# A minibinder at the surface of an RpiR-type protein

A lone tryptophan, set in a loop, distinguished an otherwise largely helical site on the target, an HTH RpiR-type domain-containing protein from Actinomycetes.

Target sequence: MTVIPDGHSSVRSLLYASMDTLSDSERRVGRALLAQYPSAGLTTVAELAGIAGVSPPTVIRFVNRLGFTGFPALQRALVHELNGELGSPLKQYPEKTHGRGEPSSLRHHGEAFASMLSTTFDEVPVSEFESLVRLLSDPSRQVRITGGRFSRVLADYTAMHLQILRAGVEFVRSEDIDQRTAIADSTSSTVLVVYDYRRYSDVSLRLARQMSERGATICLFTDNWLSPIAKFAKVVLPSRVDSASPFDSLMAAMAVSEAAIGAVADHLGEQGVRRLSVIESSLDTH

Starting minibinder, 83 residues: SPHRDEYMEALDVLMKFKNFDLLIEATEFILPDGYVSNDEKREFLDKAQPFLEEQAKTDPNGAAALTELLRLRAQFEAAVAAQ

Folding the sequences together gives this model.
């Protein structure tokens, strides 16, 4: 039984997707919940209303606007998302294949990816995407891109593409000295793009936090359970990770990253074309 | 672990507001959680159990929750011992 409406994996993700449709007072409830997550929601309607500075009926409207049948249903969803094993491949595999029991096939995987991509593009807030593109297209910004275990491949891929389009883009490796120097070099002109997916990296969290403390703007690519980095990131781009495989997939994150690269190219226009020309002719024998 | 901190914070609130059903659901989630150590799981149980023992003295719902907590604890320790 799905605990969270609309197929979201967390109340936090659902709230992010719904924020633009909430009233101002309902947004205050949402912000109060996010500020002390999930414990603010595990109290009472009266207590949460007090924390948010709104009336108890406003909390009920907020709960209903998110699609829950009542405050207890919201609370059950909040408790349910405490379980770190929801991100485990072993626990996800039966759910991904349940219902039909058909063997995996190329067509089946392809259909699962298409559905995952379609849902992700419907759920990524346009305003967050546009904010990322503006930050990445600003030539006065120094862009640093990093990721955890598997997502560092995606981070490096994105960094290489952006390096073709503009100067000042670097991939930050996981080595200790590279992270320490990225922190030391951080200013209010710095943008960190970080890819962080469940089981979230403590290393990436420390890097992003310390760069943020030095003024860097943090842009986060993550899953629907949201990395802890989301608490202080200026831009959050959640994507679906569920595919036909027992392993989480980065295909949706790749697609959003490629969309961002394309949008940055469009924003830079002739400057990006001139840089590409220089790069392609560099080190040629002629 | 960050998961341990989240479970413990949730437990404190659920005990404060005497939400026995959600307390047991949280217990059902933490005990199999591979990202929480067995010592951290025991820390959770060691905090929840005395609370429920006190509640069981005067509240039948607290007594029912205590029974379920003890069942879950026994299952957990048996599973740990088998590994």
């Amino acid at each position: 039984m799905t605990v969270i409406p609309d197929g979201h994996s967390s109340v936090r993700s659902l709230l992010y997707a719904s924020m633009d449709t909430l009233s101002d007072s309902e947004r205050r409830v949402g912000r109060a919940l996010l500020a002390q997550y999930p414990s603010a929601g595990l109290t009472t309607v009266a207590e949460l209303a007090g924390i948010a500075g709104v009336s108890p009926p406003t909390v009920i409207r907020f709960v209903n606007r998110l699609g829950f049948t009542g405050f207890p249903a919201l609370q059950r969803a909040l408790v349910h998302e405490l379980n770190g094993e929801l991100g485990s491949p072993l626990k996800q595999y039966p759910e991904k294949t349940h219902g039909r029991g058909e063997p995996s096939s190329l067509r089946h995987h392809g259909e699962a990816f298409a559905s995952m991509l379609s849902t992700t593009f419907d759920e990524v807030p346009v305003s967050e995407f546009e904010s990322l593109v503006r930050l990445l297209s600003d030539p006065s910004r120094q862009v640093r891109i990093t990721g955890g275990r598997f997502s560092r491949v995606l981070a490096d891929y994105t960094a290489m593409h952006l390096q073709i389009l503009r100067a000042g883009v670097e991939f930050v490796r996981s080595e200790d000295i590279d992270q320490r120097t990225a922190i030391a070099d951080s200013t209010s002109s710095t943008v960190l793009v970080v890819y962080d997916y469940r089981r979230y990296s403590d290393v990436s969290l420390r890097l992003a936090r310390q760069m943020s403390e030095r003024g860097a703007t943090i842009c986060l690519f993550t899953d629907n359970w949201l990395s802890p980095i989301a608490k202080f990131a200026k831009v959050v781009l959640p994507s679906r990770v569920d595919s036909a495989s027992p392993f989480d997939s980065l295909m949706a994150a790749m697609a959003v990253s490629e969309a961002a690269i394309g949008a940055v190219a469009d924003h830079l226009g002739e400057q990006g074309v001139r840089r590409l020309s220089v790069i392609e002719s560099s080190l040629d024998t002629h | 672990s960050p998961h341990r901190d989240e479970y413990m914070e949730a437990l404190d609130v659920l005990m404060k507001f005497k939400n026995f059903d959600l307390l047991i659901e949280a217990t059902e989630f933490i005990l199999p959680d591979g990202y929480v150590s067995n010592d951290e799981k025991r820390e959770f149980l060691d905090k929840a159990q005395p609370f429920l023992e006190e509640q069981a003295k005067t509240d039948p719902n607290g007594a029912a929750a205590l029974t379920e907590l003890l069942r879950l604890r026994a299952q957990f320790e048996a599973a740990v011992a088998a590994q």

All structures and binding changes described here came from computational prediction, and none was measured.

The binder's first helix laid Val13 and Phe17 against target Leu42, Thr43 and Thr44, while its second set Leu22 and Phe29 along the target stretch from Gln75 to Asn83. Each mutant carried replacements in the binder and was compared with its parent, the best design so far, called the baseline.

## Leucine 14 to valine, glycine 34 to serine

All told, this mutant was predicted to bind far more weakly. Binder Leu14 had grazed target Leu42, and the backbone of Gly34, in a binder loop, had hydrogen-bonded to target Glu85. The mutant could not be placed reliably, and neither replacement could be blamed alone.

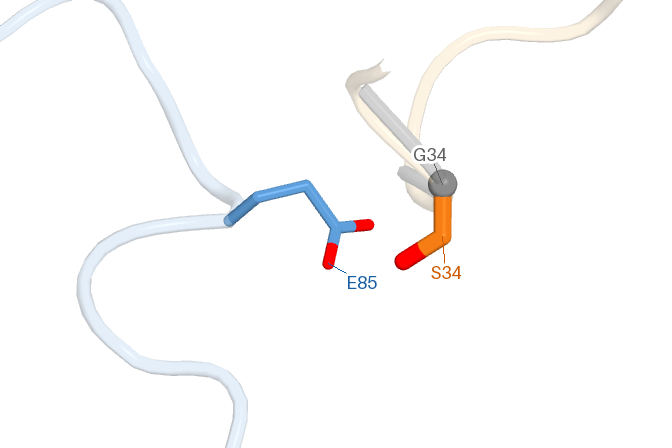
Glycine 34 to serine near target Glu85, overlaid on the earlier pose, with the old residue gray, the new orange and the target blue. In every panel, a dashed line is a polar contact in that particular model; only those that persist from model to model count as bonds in the text.

## Phenylalanine 17 to methionine

With methionine here, the binder was expected to bind much less tightly. Its first-helix Phe17 had rested on target Thr43 and Thr44, and no dependable pose remained. A flexible chain probably made a poor substitute for the broad, rigid ring.

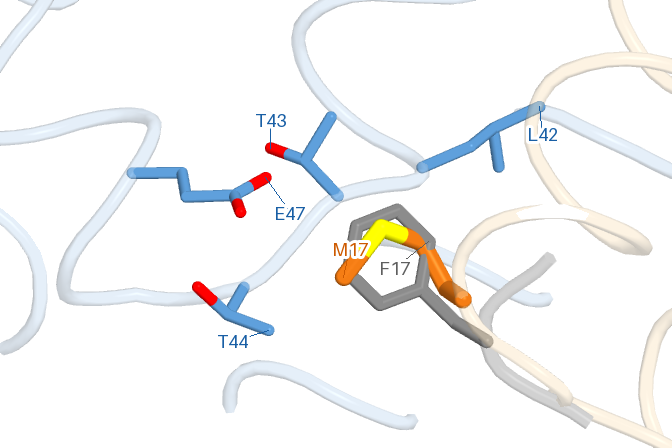
Phenylalanine 17 to methionine beside target Leu42, Thr43, Thr44 and Glu47.

## Valine 13 to leucine

Against the baseline, the leucine mutant fell far short in predicted binding. Binder Val13 had fitted against target Leu42 and Thr43. Leucine's placement was uncertain, but since both residues were hydrophobic, its longer reach or different branching may have spoiled the fit.

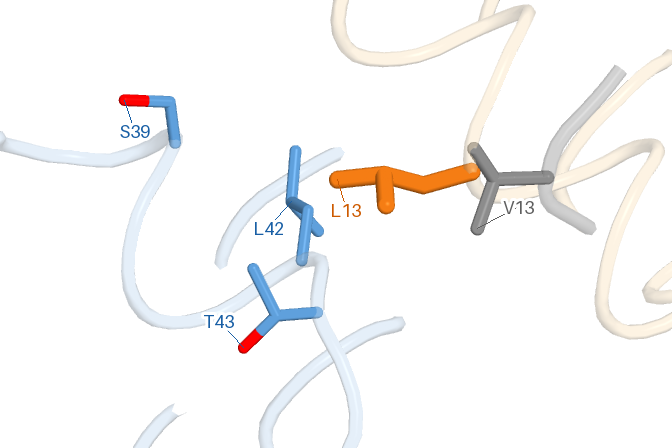
Valine 13 to leucine beside target Ser39, Leu42 and Thr43.

## Phenylalanine 29 to histidine

Overall, the histidine mutant was computed to bind far more weakly. Binder Phe29 had covered target Val79, His80 and Asn83. No convincing complex emerged, perhaps because a polar ring was costlier to withdraw from water.

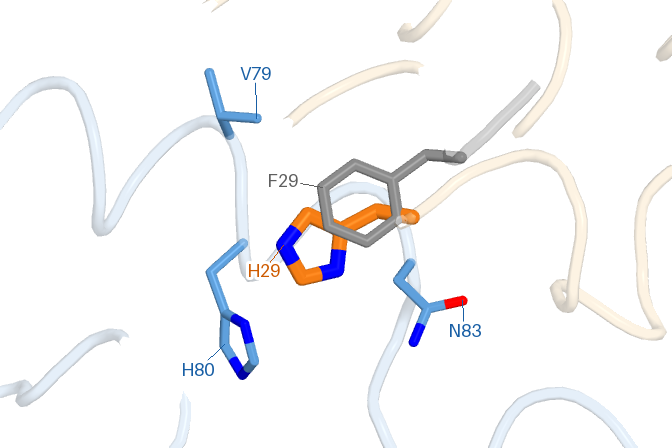
Phenylalanine 29 to histidine beside target Val79, His80 and Asn83.

## Leucine 22 to tyrosine, alanine 26 to tryptophan

With these replacements, much looser binding was expected. On the binder's second helix, Leu22 had nestled against target Gln75, Arg76 and Val79, while Ala26 had just reached that valine. Two bulky rings may have crowded the helices apart, although no trustworthy pose was available to show it.

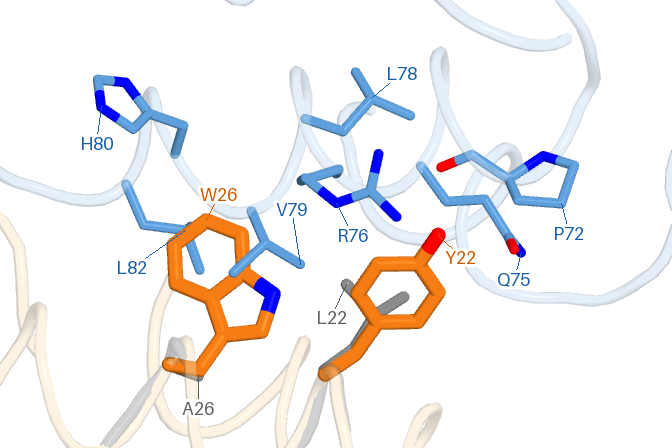
Leucine 22 to tyrosine and alanine 26 to tryptophan, overlaid on the earlier pose near target Gln75, Arg76 and Val79.

## Glutamate 9 to histidine, glycine 34 to histidine

In predicted binding, this pair roughly matched the baseline. Binder Glu9, on the first helix, had hydrogen-bonded to target Ser39, which His9 only brushed. Binder His34 lay against target Glu85 and hydrogen-bonded to it, where glycine had offered a backbone bond.

The pose shifted, bringing binder Glu6 onto target Pro38 and binder Glu25 onto target Val79. Meanwhile, binder Phe29 left that valine, and binder Tyr7 lost its bond to the backbone of target Leu82. Gains and losses apparently cancelled, and the pair was not kept.

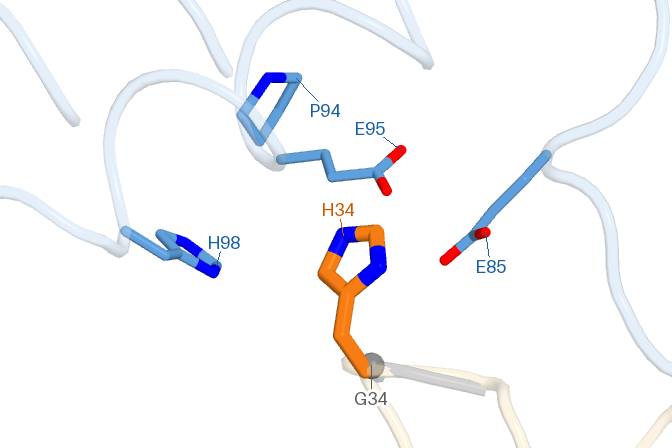
Glycine 34 to histidine near target Glu85, Pro94, Glu95 and His98, with the old binder overlaid on the new pose.

## Glutamate 9 to aspartate, tyrosine 35 to arginine

Taken together, these replacements weakened predicted binding. Binder Glu9 had bonded to target Ser39, and Tyr35, in the binder's loop, had leaned on target Gly84 and Arg199. The new contacts were unresolved. Aspartate may have been too short, or the incoming arginine repelled by the target's.

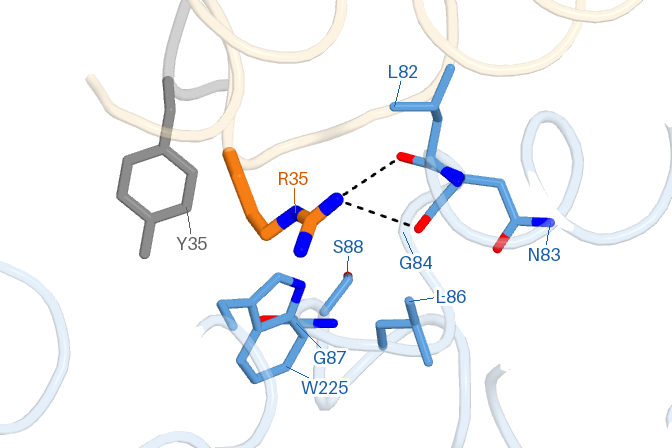
Tyrosine 35 to arginine near target Asn83, Gly84 and Trp225.

## Leucine 22 to lysine, phenylalanine 29 to aspartate

With this pair, the binder was expected to hold far less tightly. Both of its hydrophobic residues packed against target Val79 became charged, and no reliable arrangement was found. The cost of burying charge was a plausible cause at either position.

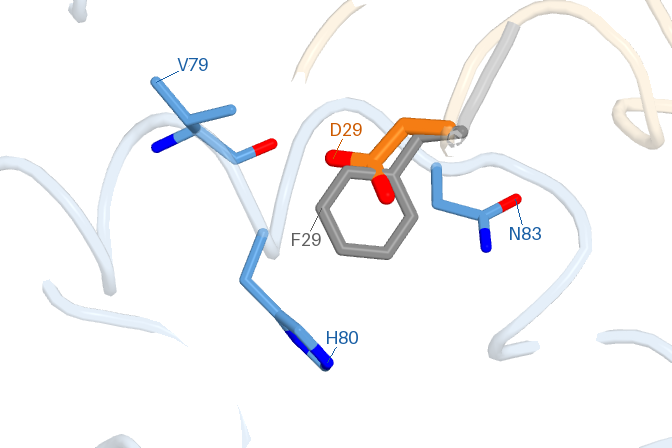
Phenylalanine 29 to aspartate, overlaid on the earlier pose beside target Val79, His80 and Asn83.

## Glutamate 6 to arginine, proline 32 to serine

This mutant outperformed the baseline in predicted binding and took its place. On the binder's first helix, Glu6 had skimmed target Leu82, whereas Arg6 lay against target Trp225. Binder Pro32, ending the second helix, had lightly touched target Glu85 and Lys91, and Ser32 was similarly marginal beside target Asn83 and Glu85.

The pose moved, and binder Glu25 stopped packing against target Arg76. Arginine's flat, cationic tip may have suited the tryptophan ring, but its contribution was never separated from serine's.

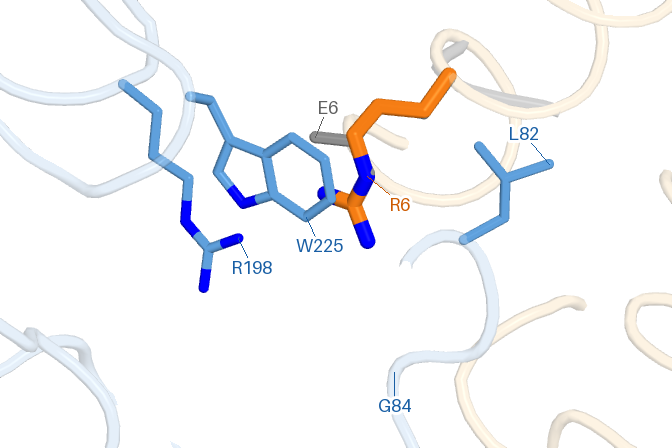
Glutamate 6 to arginine near target Leu82 and Trp225, with the old binder overlaid on the new pose.

## Alanine 10 to glycine, phenylalanine 17 to aspartate

All told, modelled binding became far weaker with this pair. Binder Ala10 had sat against target Leu82, and binder Phe17 against target Thr43, Thr44 and Glu47. The mutant had no settled pose. Glycine could have loosened the first helix, while aspartate could have both sacrificed packing and repelled the target glutamate.

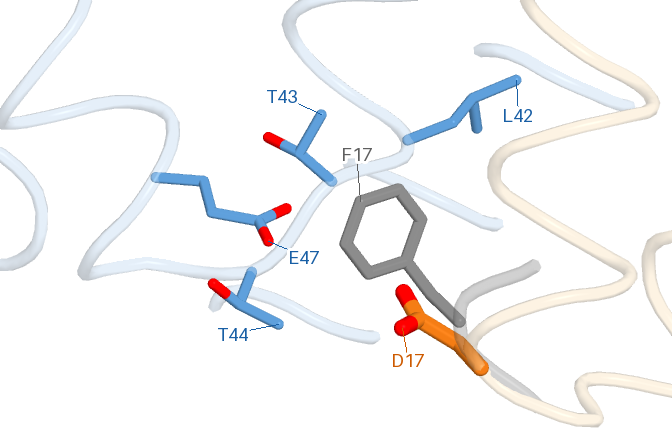
Phenylalanine 17 to aspartate beside target Thr43, Thr44 and Glu47.

## Proline 2 to tyrosine, glutamate 25 to leucine

With these replacements, the binder was expected to bind more tightly, and both were carried forward. At the start of its first helix, Pro2 had lacked a steady partner, whereas Tyr2 reached target Tyr200 and Pro228. On its second helix, Leu25 traded glutamate's salt bridge with target Arg76 for packing against target Arg76 and Val79. Binder Arg6 also settled onto target Leu82. Added nonpolar contact, from either position or both, probably outweighed the lost ion pair.

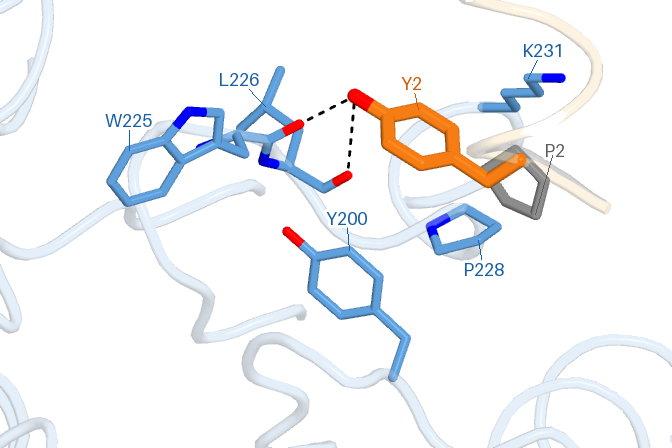
Proline 2 to tyrosine near target Tyr200, Trp225 and Pro228, with the old binder overlaid on the new pose.

## Phenylalanine 29 to valine

The valine mutant surpassed the baseline in computed binding and succeeded it. Binder Val29 retained contact with target His80 and Asn83, but gave up target Val79 and a backbone hydrogen bond to that asparagine. Binder Leu25 gained target His80, while binder Glu9 lost its bond to target Ser39. These contacts did not clearly explain the gain, though a compact nonpolar residue may have fitted better beside the new leucine.

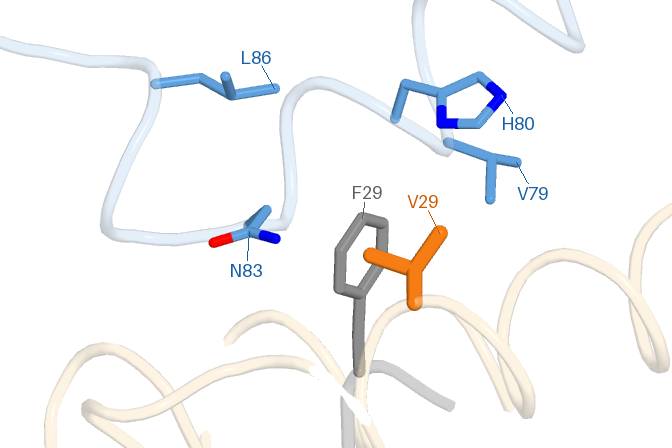
Phenylalanine 29 to valine beside target Val79, His80, Asn83 and Leu86.

## Leucine 14 to lysine

Overall, the lysine mutant was predicted to bind far more weakly. It could not be positioned with confidence, a result that the faint contact between binder Leu14 and target Leu42 hardly explained. Since the earlier mutant containing valine here also fared badly, leucine may have supported the binder's own fold.

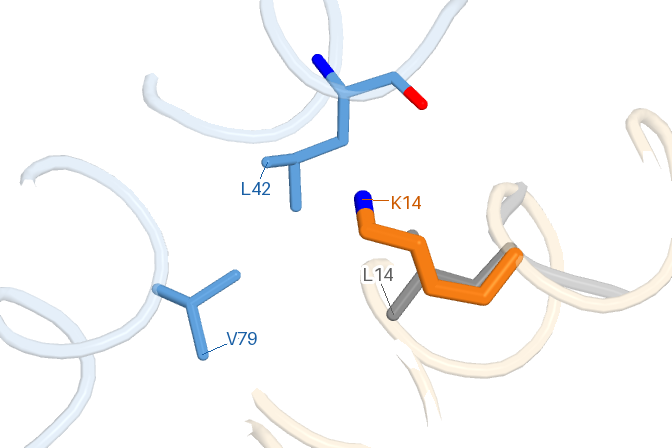
Leucine 14 to lysine, overlaid on the earlier pose near target Leu42 and Val79.

## Tyrosine 7 to glutamate

With glutamate here, the binder was expected to bind less tightly. Its first-helix Tyr7 had pressed against target Leu82 and hydrogen-bonded to the target backbone at Leu82 and Asn83. Glutamate scarcely reached the leucine, suggesting that the ring and its hydroxyl had served together.

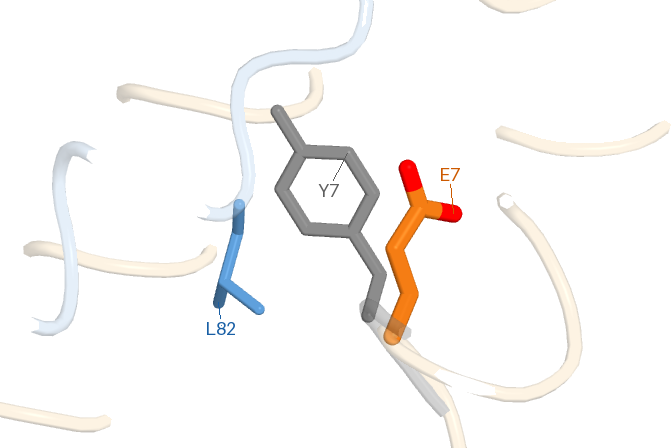
Tyrosine 7 to glutamate beside target Leu82, with the old binder overlaid on the new pose.

## The final design and the target's preferences

The best design combined proline 2 to tyrosine, glutamate 6 to arginine, glutamate 25 to leucine, phenylalanine 29 to valine and proline 32 to serine. It was predicted to bind far better than the start, through a confidently modelled interface.

Final sequence: SYHRDRYMEALDVLMKFKNFDLLILATEVILSDGYVSNDEKREFLDKAQPFLEEQAKTDPNGAAALTELLRLRAQFEAAVAAQ

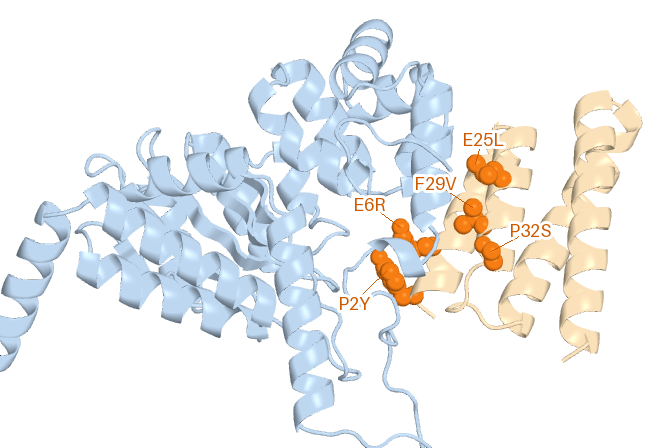
The final complex, with the target pale blue, the binder pale orange and side chains differing from the start as orange spheres.

On the binder's first helix, the predictions favored a hydrogen-bonding aromatic at position 7, compact valine at 13 and phenylalanine at 17, with leucine retained at 14. Binder Tyr2 and Arg6, each introduced with another replacement, finally rested on target Trp225 and Leu82, respectively.

On the second helix, they favored aliphatic side chains at binder positions 22, 25 and 29, facing the target around Arg76, Val79 and His80. They disfavored polar residues at 29 and, on the evidence of paired replacements, added bulk at 22 and 26 or charge at 22 and 29. Above all, they favored closely fitted nonpolar surfaces, where even a conservative replacement could be costly.